The target is a carrier domain-containing protein from an unclassified Candidatus Omnitrophota bacterium, and the binder is a nanobody.

Target sequence: MEKKLKFIIANCCQIEPSVVGGDAGINATPNWDSFGHLQIMVCVEQEFGVVLDTKTIAQLTSYKDILKYLKTGKKKNGK

Starting nanobody: DVQLQASGGGSVQAGGSLRLSCVASQNIVNKYAMGWYRQVPGSQRERVALIGGGRILYAGSVEGRFTISRDNAKNSIYLQMNNLKPEDSAVYYCRANGLYSYWGQGTQVTVSS

Backbone model:
Amino acid sequence: MEKKLKFIIANCCQIEPSVVGGDAGINATPNWDSFGHLQIMVCVEQEFGVVLDTKTIAQLTSYKDILKYLKTGKKKNGK
Amino acid sequence: DVQLQASGGGSVQAGGSLRLSCVASQNIVNKYAMGWYRQVPGSQRERVALIGGGRILYAGSVEGRFTISRDNAKNSIYLQMNNLKPEDSAVYYCRANGLYSYWGQGTQVTVSS
């Protein structure tokens, strides 16, 4: 899970996976702006089989938040 | 193994239009974050447009002039470029982003003043 998430972030931000640290996040990581964030969210949905609504996308602004969501908080929405 | 083939580049006068195409070797266009990037010599590849997850984004410099679209039946994405300016001159690349990142071959766009 952590390894895959780091690869997704690294690919979307065009950086090495080893550079994706615990403090990685929107406006803190190179190229993690609104473009990079949408790329990351689409890839997370696809790789982990989750559906992220607009509110959740706006809240998952860091590596830590995404990882926590995937480990504990993800929910299957019936929509 | 995914391959992306970009085409449609060329030379036009300022104010002209071009349409770029990118065809994927696999049925991935509706599954991946797809996009167009461009690069001038000596610079990093610049994001131009993104399509994925029912969402579209543009760089501010091209918004209102460029339109990204996809055709899932043809495994293709497109970039319609209108009102072209000399600063749009670059090599344009298509990209598919997922667990892995795939790049197409570049297609040169040259806009003369």

The structures and the rankings below are both computed estimates of interface quality, and no experiment stands behind either.

## Variant 1: L57I, A59L, R95F

The thing to know about L57I, A59L and R95F together is that they are predicted to leave the interaction with the target about as it was. The incumbent, here the starting design, stands. In CDR2, I57 rests against the target's F35 and L38 just as L57 does, and position 59 only grazes F35 before and after. In CDR3, R95 gives up a side-chain hydrogen bond to the backbone of the target's N11, and F95 merely brushes Q39. The binder's N97 gains a hydrogen bond to Q39 while Y37 loses one, an exchange that may help to explain the level result.

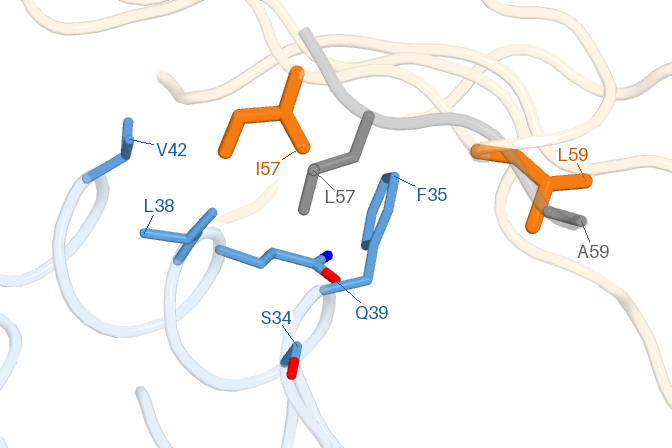
Close-up of L57I and A59L near target residues S34, F35, L38, Q39 and V42, with the old side chains gray, the new ones orange and the target blue. In every panel, a dashed line is a polar contact in that particular model; the discussion ignores those that don't recur across predictions.

## Variant 2: A33V, L50I, R95Y

With A33V, L50I and R95Y, predicted binding holds roughly steady, and the incumbent is retained. V33, in CDR1, keeps the contact that A33 makes with the target's V42. I50, in CDR2, still lies against F35 and Q39 but no longer reaches L38. Y95 exchanges the arginine's bond to the N11 backbone for one to Q39, and the binder's framework residue R47 also bonds to Q39. The substituted side chains at 33 and 50 remain hydrophobic, which probably suits the nonpolar surface they meet.

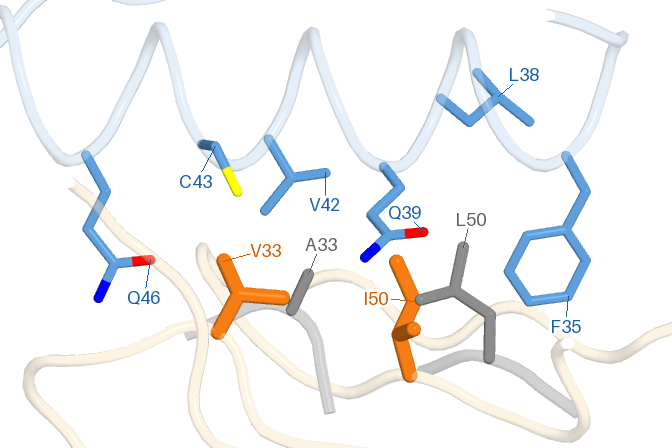
Close-up of L50I and A33V near target residues F35, L38, Q39, V42, C43 and Q46.

## Variant 3: S101I

Affinity of the binder for the target following S101I, with the incumbent as reference, is predicted to decrease. The substitution is not carried forward. S101 sits late in CDR3, where its small polar side chain lies against the target's N11. For I101 the model settles on no reliable placement, so there are no new contacts to compare. A plausible reading is that a bulky, nonpolar side chain suits the surroundings of polar N11 poorly. As the only change, S101I accounts for the loss by itself.

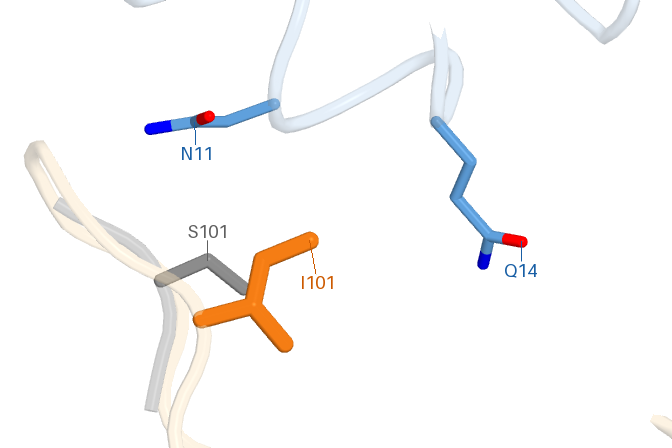
Close-up of S101I near target residues N11 and Q14.

## Variant 4: A59V, R95G, Y100F

The thing to know about A59V, R95G and Y100F is that the trio is predicted to leave the interaction with the target essentially alone. The incumbent stays in place. V59 loses even the slight touch A59 has with the target's F35, and G95 has no side chain with which to keep the arginine's bond to the N11 backbone. Position 100, also in CDR3, brushes N11 with or without the tyrosine hydroxyl. The backbone of the binder's G98 gains a hydrogen bond to N11, which may offset the one lost at 95.

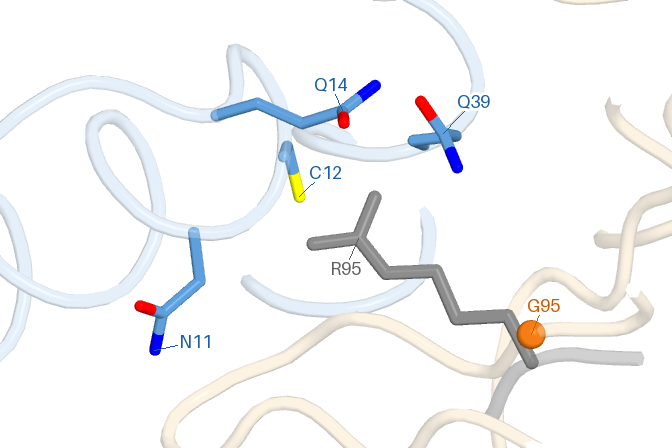
Close-up of R95G near target residues N11, C12, Q14 and Q39.

## Variant 5: A33P, N97L, S101N

With A33P, N97L and S101N, binding is predicted to stay about level, so the incumbent remains the reference. P33 keeps the CDR1 contact with the target's V42. In CDR3, L97 shifts from C43 to Q39, while N101 stays against N11 and adds a hydrogen bond to it. Elsewhere, the binder's L50 loses L38, and the backbone of L99 loses its bond to N11. The amide of N101 is polar, like N11 itself, which probably makes it an acceptable neighbor. The separate effects of the three substitutions remain unknown.

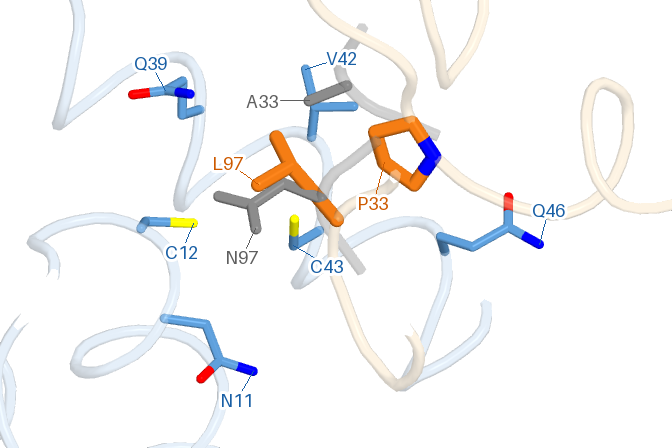
Close-up of A33P and N97L near target residues N11, C12, Q39, V42, C43 and Q46.

## Variant 6: K31R, L57G, G98L

Affinity of the binder for the target following K31R, L57G and G98L, with the incumbent as reference, is predicted to be maintained. None of the three is adopted. R31 loses the lysine's faint CDR1 contact with the target's Q46. G57 only skims F35 and L38, where L57 rests firmly. L98, in CDR3, touches N11 and C43 as lightly as the glycine does. L99 also loses K4, while R55 gains I57. The contacts look somewhat poorer overall, and they do not explain why the ranking holds.

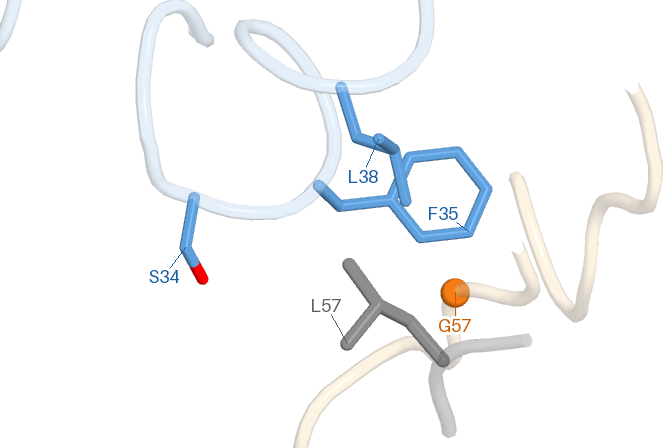
Close-up of L57G near target residues S34, F35 and L38.

## Variant 7: L50V, G52L, L57V

The thing to know about L50V, G52L and L57V is that this CDR2 set is predicted to weaken the interaction with the target, and the incumbent is kept. L50 starts out against the target's F35, L38 and Q39, L57 against F35 and L38, and G52 at the edge of V42. The model places none of the three new side chains with confidence. Valine is smaller than leucine and may fill the space near F35 and L38 less well, but G52L adds bulk at the same time, so the fault cannot be assigned.

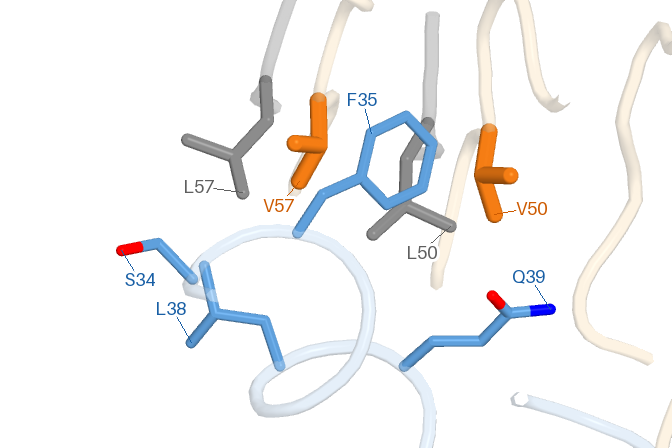
Close-up of L50V and L57V near target residues S34, F35, L38 and Q39.

## Variant 8: G98R

With G98R, binding is predicted to improve, and this design becomes the incumbent. The CDR3 glycine only grazes the target's I8, N11 and C43. R98 forms a salt bridge with E47, bonds through its side chain to the backbone of Q46, and lies against both residues. The binder's framework residue Q44 also comes to rest on Q14. The likely reason is charge, a positive side chain meeting an acidic one. Since nothing else changes, the gain belongs to G98R.

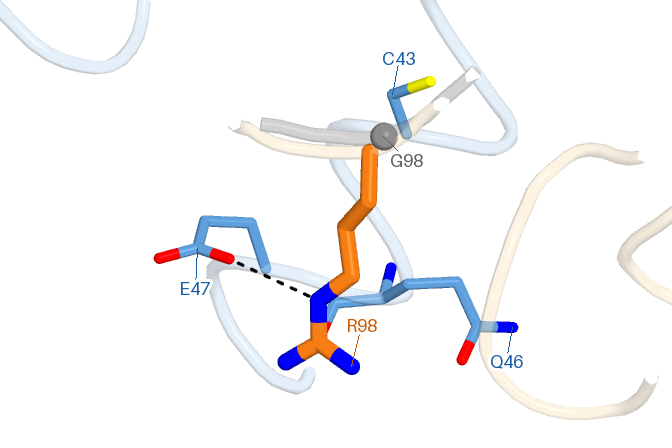
Close-up of G98R near target residues C43, Q46 and E47.

## Variant 9: N30D, L57A, N97G

Affinity of the binder for the target following N30D, L57A and N97G, with the incumbent as reference, is predicted to be much the same. The incumbent, carrying R98, is unchanged. D30 brushes the target's Q46 in CDR1 just as N30 does. A57 stays on F35 but gives up L38, and G97 barely meets C43, where N97 sits closely. The binder's R55 also loses L38, and R95 its bond to the N11 backbone. Several contacts thin out without a matching drop in rank, and the model offers no clear reason.

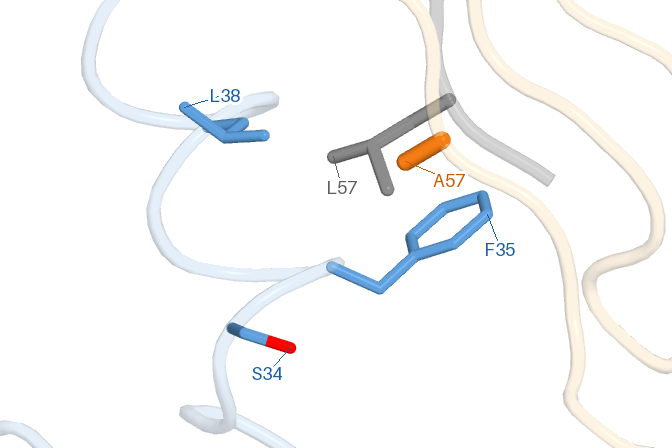
Close-up of L57A near target residues S34, F35 and L38.

## Variant 10: R98K

The thing to know about R98K is that it is predicted to weaken the interaction with the target, so R98 stays. K98 still lies against the target's Q46, but the salt bridge with E47 and the bond to the Q46 backbone are both gone, as is the contact between the binder's Q44 and Q14. Lysine keeps the positive charge, so charge alone seems insufficient here. Arginine's larger group, able to form several hydrogen bonds at once, probably serves this spot better.

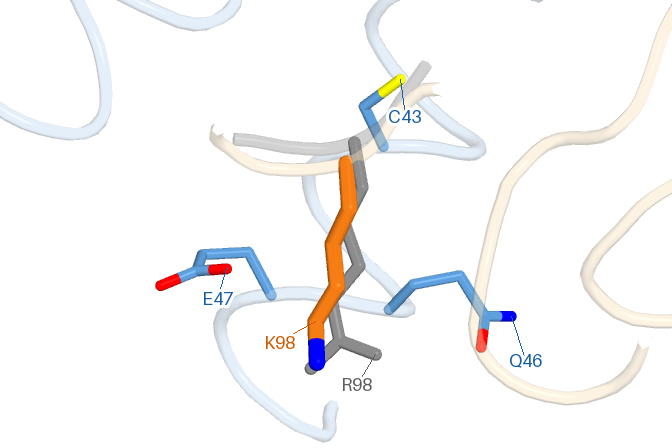
Close-up of R98K near target residues C43, Q46 and E47.

## Variant 11: L50I, G52P, R55G

With L50I, G52P and R55G, binding is predicted to weaken greatly, and the incumbent stands. In the incumbent, R55 rests on the target's L38, forms a salt bridge with E45 and bonds through its side chain to the backbone of L52. L50 lies on F35 and Q39, and G52 skirts V42. No new side chain receives a dependable position. Glycine cannot replace the arginine's charge, which may account for part of the loss, though G52P could contribute as much.

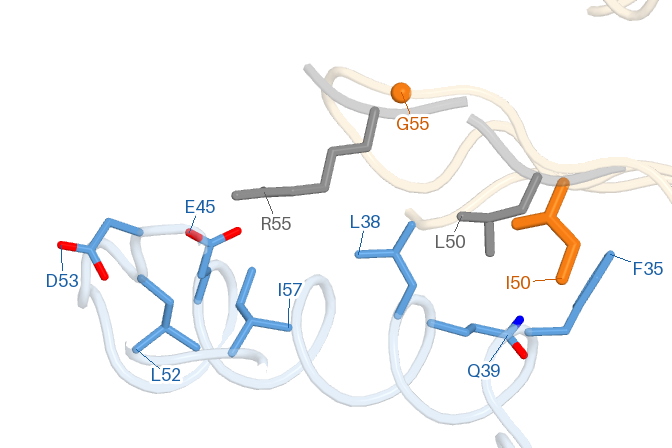
Close-up of L50I and R55G near target residues F35, L38, Q39, E45, L52, D53 and I57.

## Variant 12: Y32H

Affinity of the binder for the target following Y32H, with the incumbent as reference, is predicted to hold about level. The tyrosine is retained. Neither Y32 nor H32, in CDR1, has a lasting contact with the target in this comparison. Two framework contacts with the target's Q14 disappear, one from the side chain of Q44 and one from the backbone of R45. Their loss without a change in rank suggests that they contribute little.

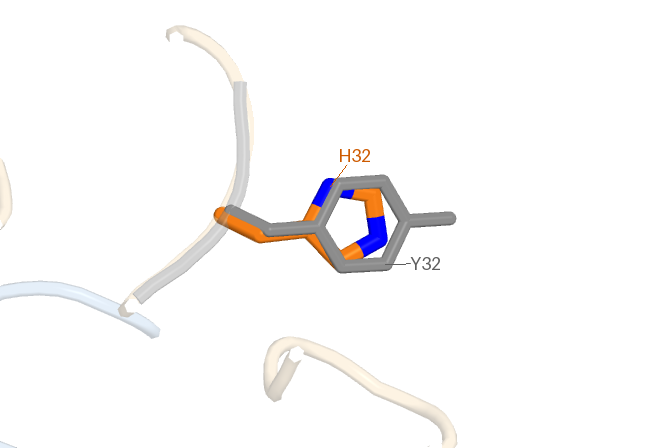
Close-up of Y32H, with no target residue near enough to be drawn.

## Variant 13: K31H, G53N, L57A

The thing to know about K31H, G53N and L57A is that the combination is predicted to strengthen the interaction with the target. All three join R98 in the new incumbent. H31 touches the target's Q46 as lightly as K31 does. N53, in CDR2, turns the glycine's marginal contacts into hydrogen bonds with E45 and Q46 and rests on V42 and Q46. A57 keeps F35 and drops L38, while R55 trades L38 for I57 and Q44 leaves Q14. The polar amide of N53 is a plausible source of the gain, but no variant tests it alone.

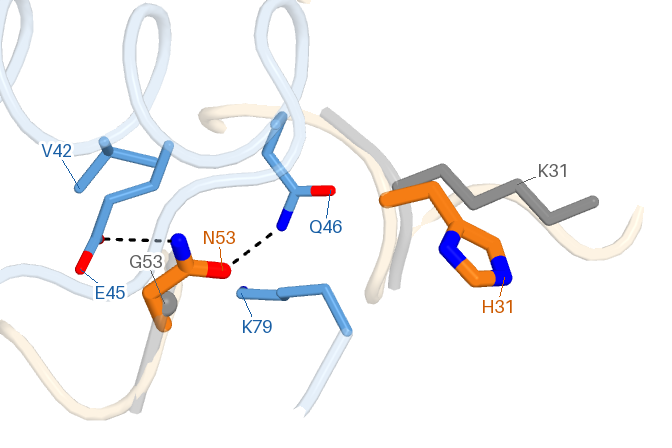
Close-up of G53N and K31H near target residues V42, E45, Q46 and K79.

## Variant 14: Y32H

With Y32H, now tried on the new incumbent, predicted binding again stays about the same, and Y32 is kept. Y32 grazes the target's Q46, whereas H32 forms a hydrogen bond to it through its backbone. R55 regains L38, and Y100 loses F7. Because the new bond comes from the backbone, it says little about the histidine side chain, and the mixed exchange fits a level result.

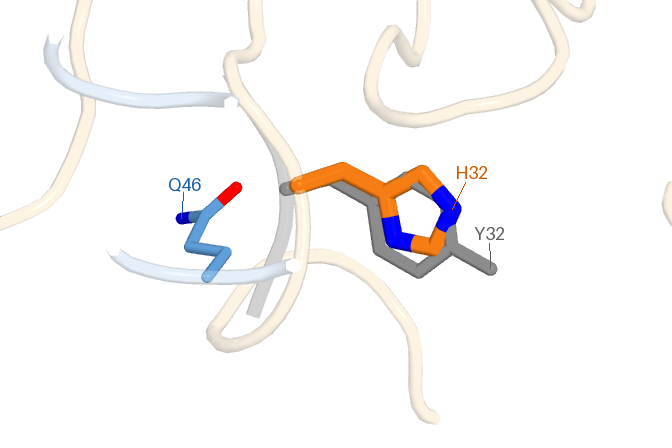
Close-up of Y32H near target residue Q46.

## Variant 15: H31L, G52A, L99I

Affinity of the binder for the target following H31L, G52A and L99I, with the incumbent as reference, is predicted to decrease greatly. The incumbent is unaltered. L31 still only brushes the target's Q46, and A52 now rests on V42. I99 keeps K4, E47 and its backbone bond to N11, but meets I8 in place of F7. N53 gains a bond to the V42 backbone and R55 regains L38, while A33 loses V42 and Y100 loses F7. So large a fall is not explained by these modest shifts, and no single substitution can be blamed.

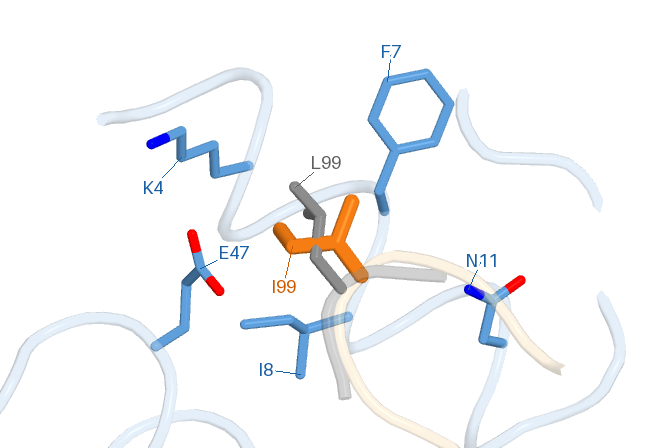
Close-up of L99I near target residues K4, F7, I8, N11 and E47.

## Variant 16: I28V, V29I, Y32H

The thing to know about I28V, V29I and Y32H is that together they are predicted to strengthen the interaction with the target, and all three enter the incumbent. Positions 28 and 29, in CDR1, have no lasting contact with the target before or after. H32 again forms a backbone hydrogen bond to Q46 where Y32 only grazes it. That same bond accompanies a level result when Y32H is made alone, so it does not by itself explain the gain. The contacts leave the cause open.

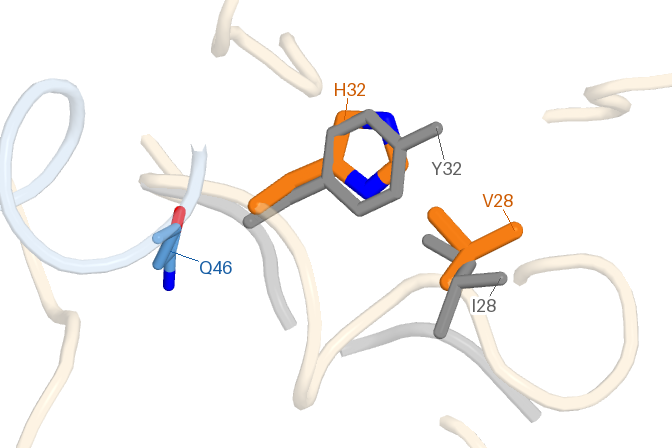
Close-up of Y32H and I28V near target residue Q46.

## Variant 17: N53G, I56T, R98L

With N53G, I56T and R98L, binding is predicted to weaken greatly, and the incumbent remains. G53 is left with faint touches on the target's V42 and E45, losing the asparagine's hydrogen bonds to E45 and Q46. L98 moves onto C43 and forfeits the salt bridge with E47 and the bond to the Q46 backbone. Position 56 skims L38 either way. An uncharged leucine cannot pair with acidic E47, a likely part of the loss, though its share cannot be separated from that of N53G.

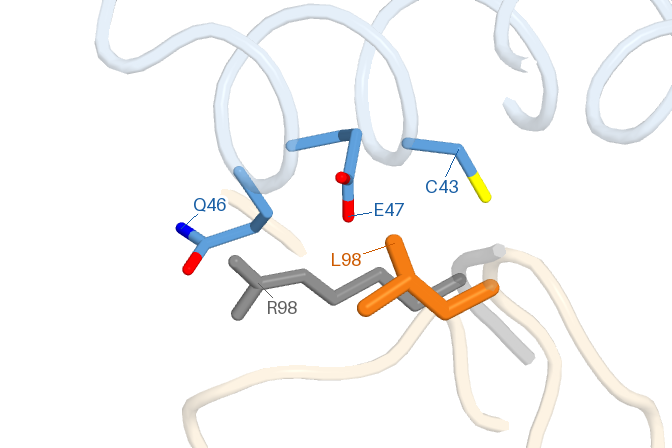
Close-up of R98L near target residues C43, Q46 and E47.

## Variant 18: G52I, I56F, A57M

Affinity of the binder for the target following G52I, I56F and A57M, with the incumbent as reference, is predicted to drop greatly. None is adopted. I52 settles on the target's Q39, V42 and C43, M57 reaches both F35 and L38, and F56 loses its slight touch on L38. The binder's Q44 and R47 also gain hydrogen bonds. Yet A33 and N53 lose V42, and L50 loses L38. Added bulk in CDR2 may crowd out these neighbors, so that new contacts come at the expense of established ones.

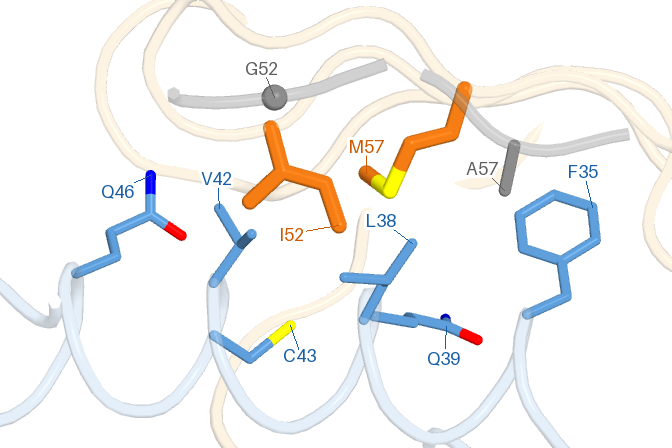
Close-up of G52I and A57M near target residues F35, L38, Q39, V42, C43 and Q46.

## The resulting design

The best design is the incumbent from I28V, V29I and Y32H. It differs from the starting nanobody by those three substitutions plus K31H, G53N, L57A and G98R, and is predicted to bind far better than the start.

Final nanobody: DVQLQASGGGSVQAGGSLRLSCVASQNVINHHAMGWYRQVPGSQRERVALIGNGRIAYAGSVEGRFTISRDNAKNSIYLQMNNLKPEDSAVYYCRANRLYSYWGQGTQVTVSS

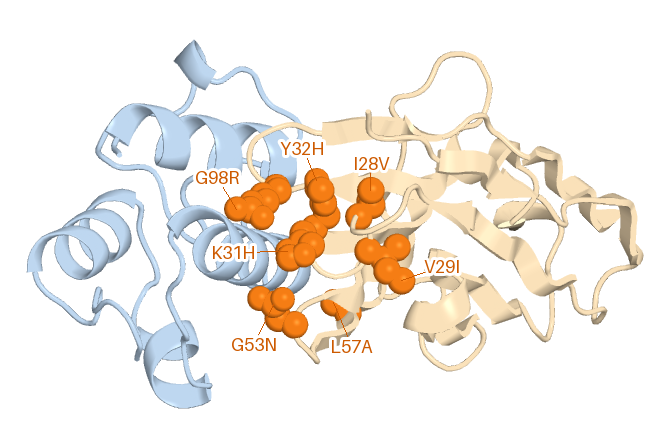
The whole final complex, with the target pale blue, the binder pale orange and the side chains that differ from the start shown as orange spheres.

## What this target wants from a binder

The predictions favor matching charge to the target's acidic residues. The clearest case is position 98, where arginine meets E47 and the Q46 backbone. Glycine ranks lower there, and so does lysine, each in a single-substitution comparison. Leucine is tolerated in place of glycine but appears in a much weaker design once it replaces arginine. R55 pairs with E45, and its loss coincides with a large fall, though alongside other changes. R47 pairs with D33 and is never varied.

Position 53 appears to want a polar side chain such as asparagine, which bonds to E45 and Q46, but this rests on grouped substitutions. Position 50 calls for a hydrophobic residue against F35 and L38. Leucine is the safest choice, since isoleucine and valine give mixed results in company. Position 57 needs no large side chain: alanine, glycine and isoleucine are all tolerated in some combination. L99 is best left alone, as its one replacement belongs to a much weaker group.

The main thing to avoid is bulk at position 52. Alanine, leucine, isoleucine and proline each appear in a weakened design, never alone, so keeping glycine is prudent rather than proven. At 101, small and polar is preferred: isoleucine weakens the prediction by itself, while asparagine is tolerated in a group. Positions 33 and 95 accept several side chains without much change, which makes them reasonable places to vary when other properties need attention.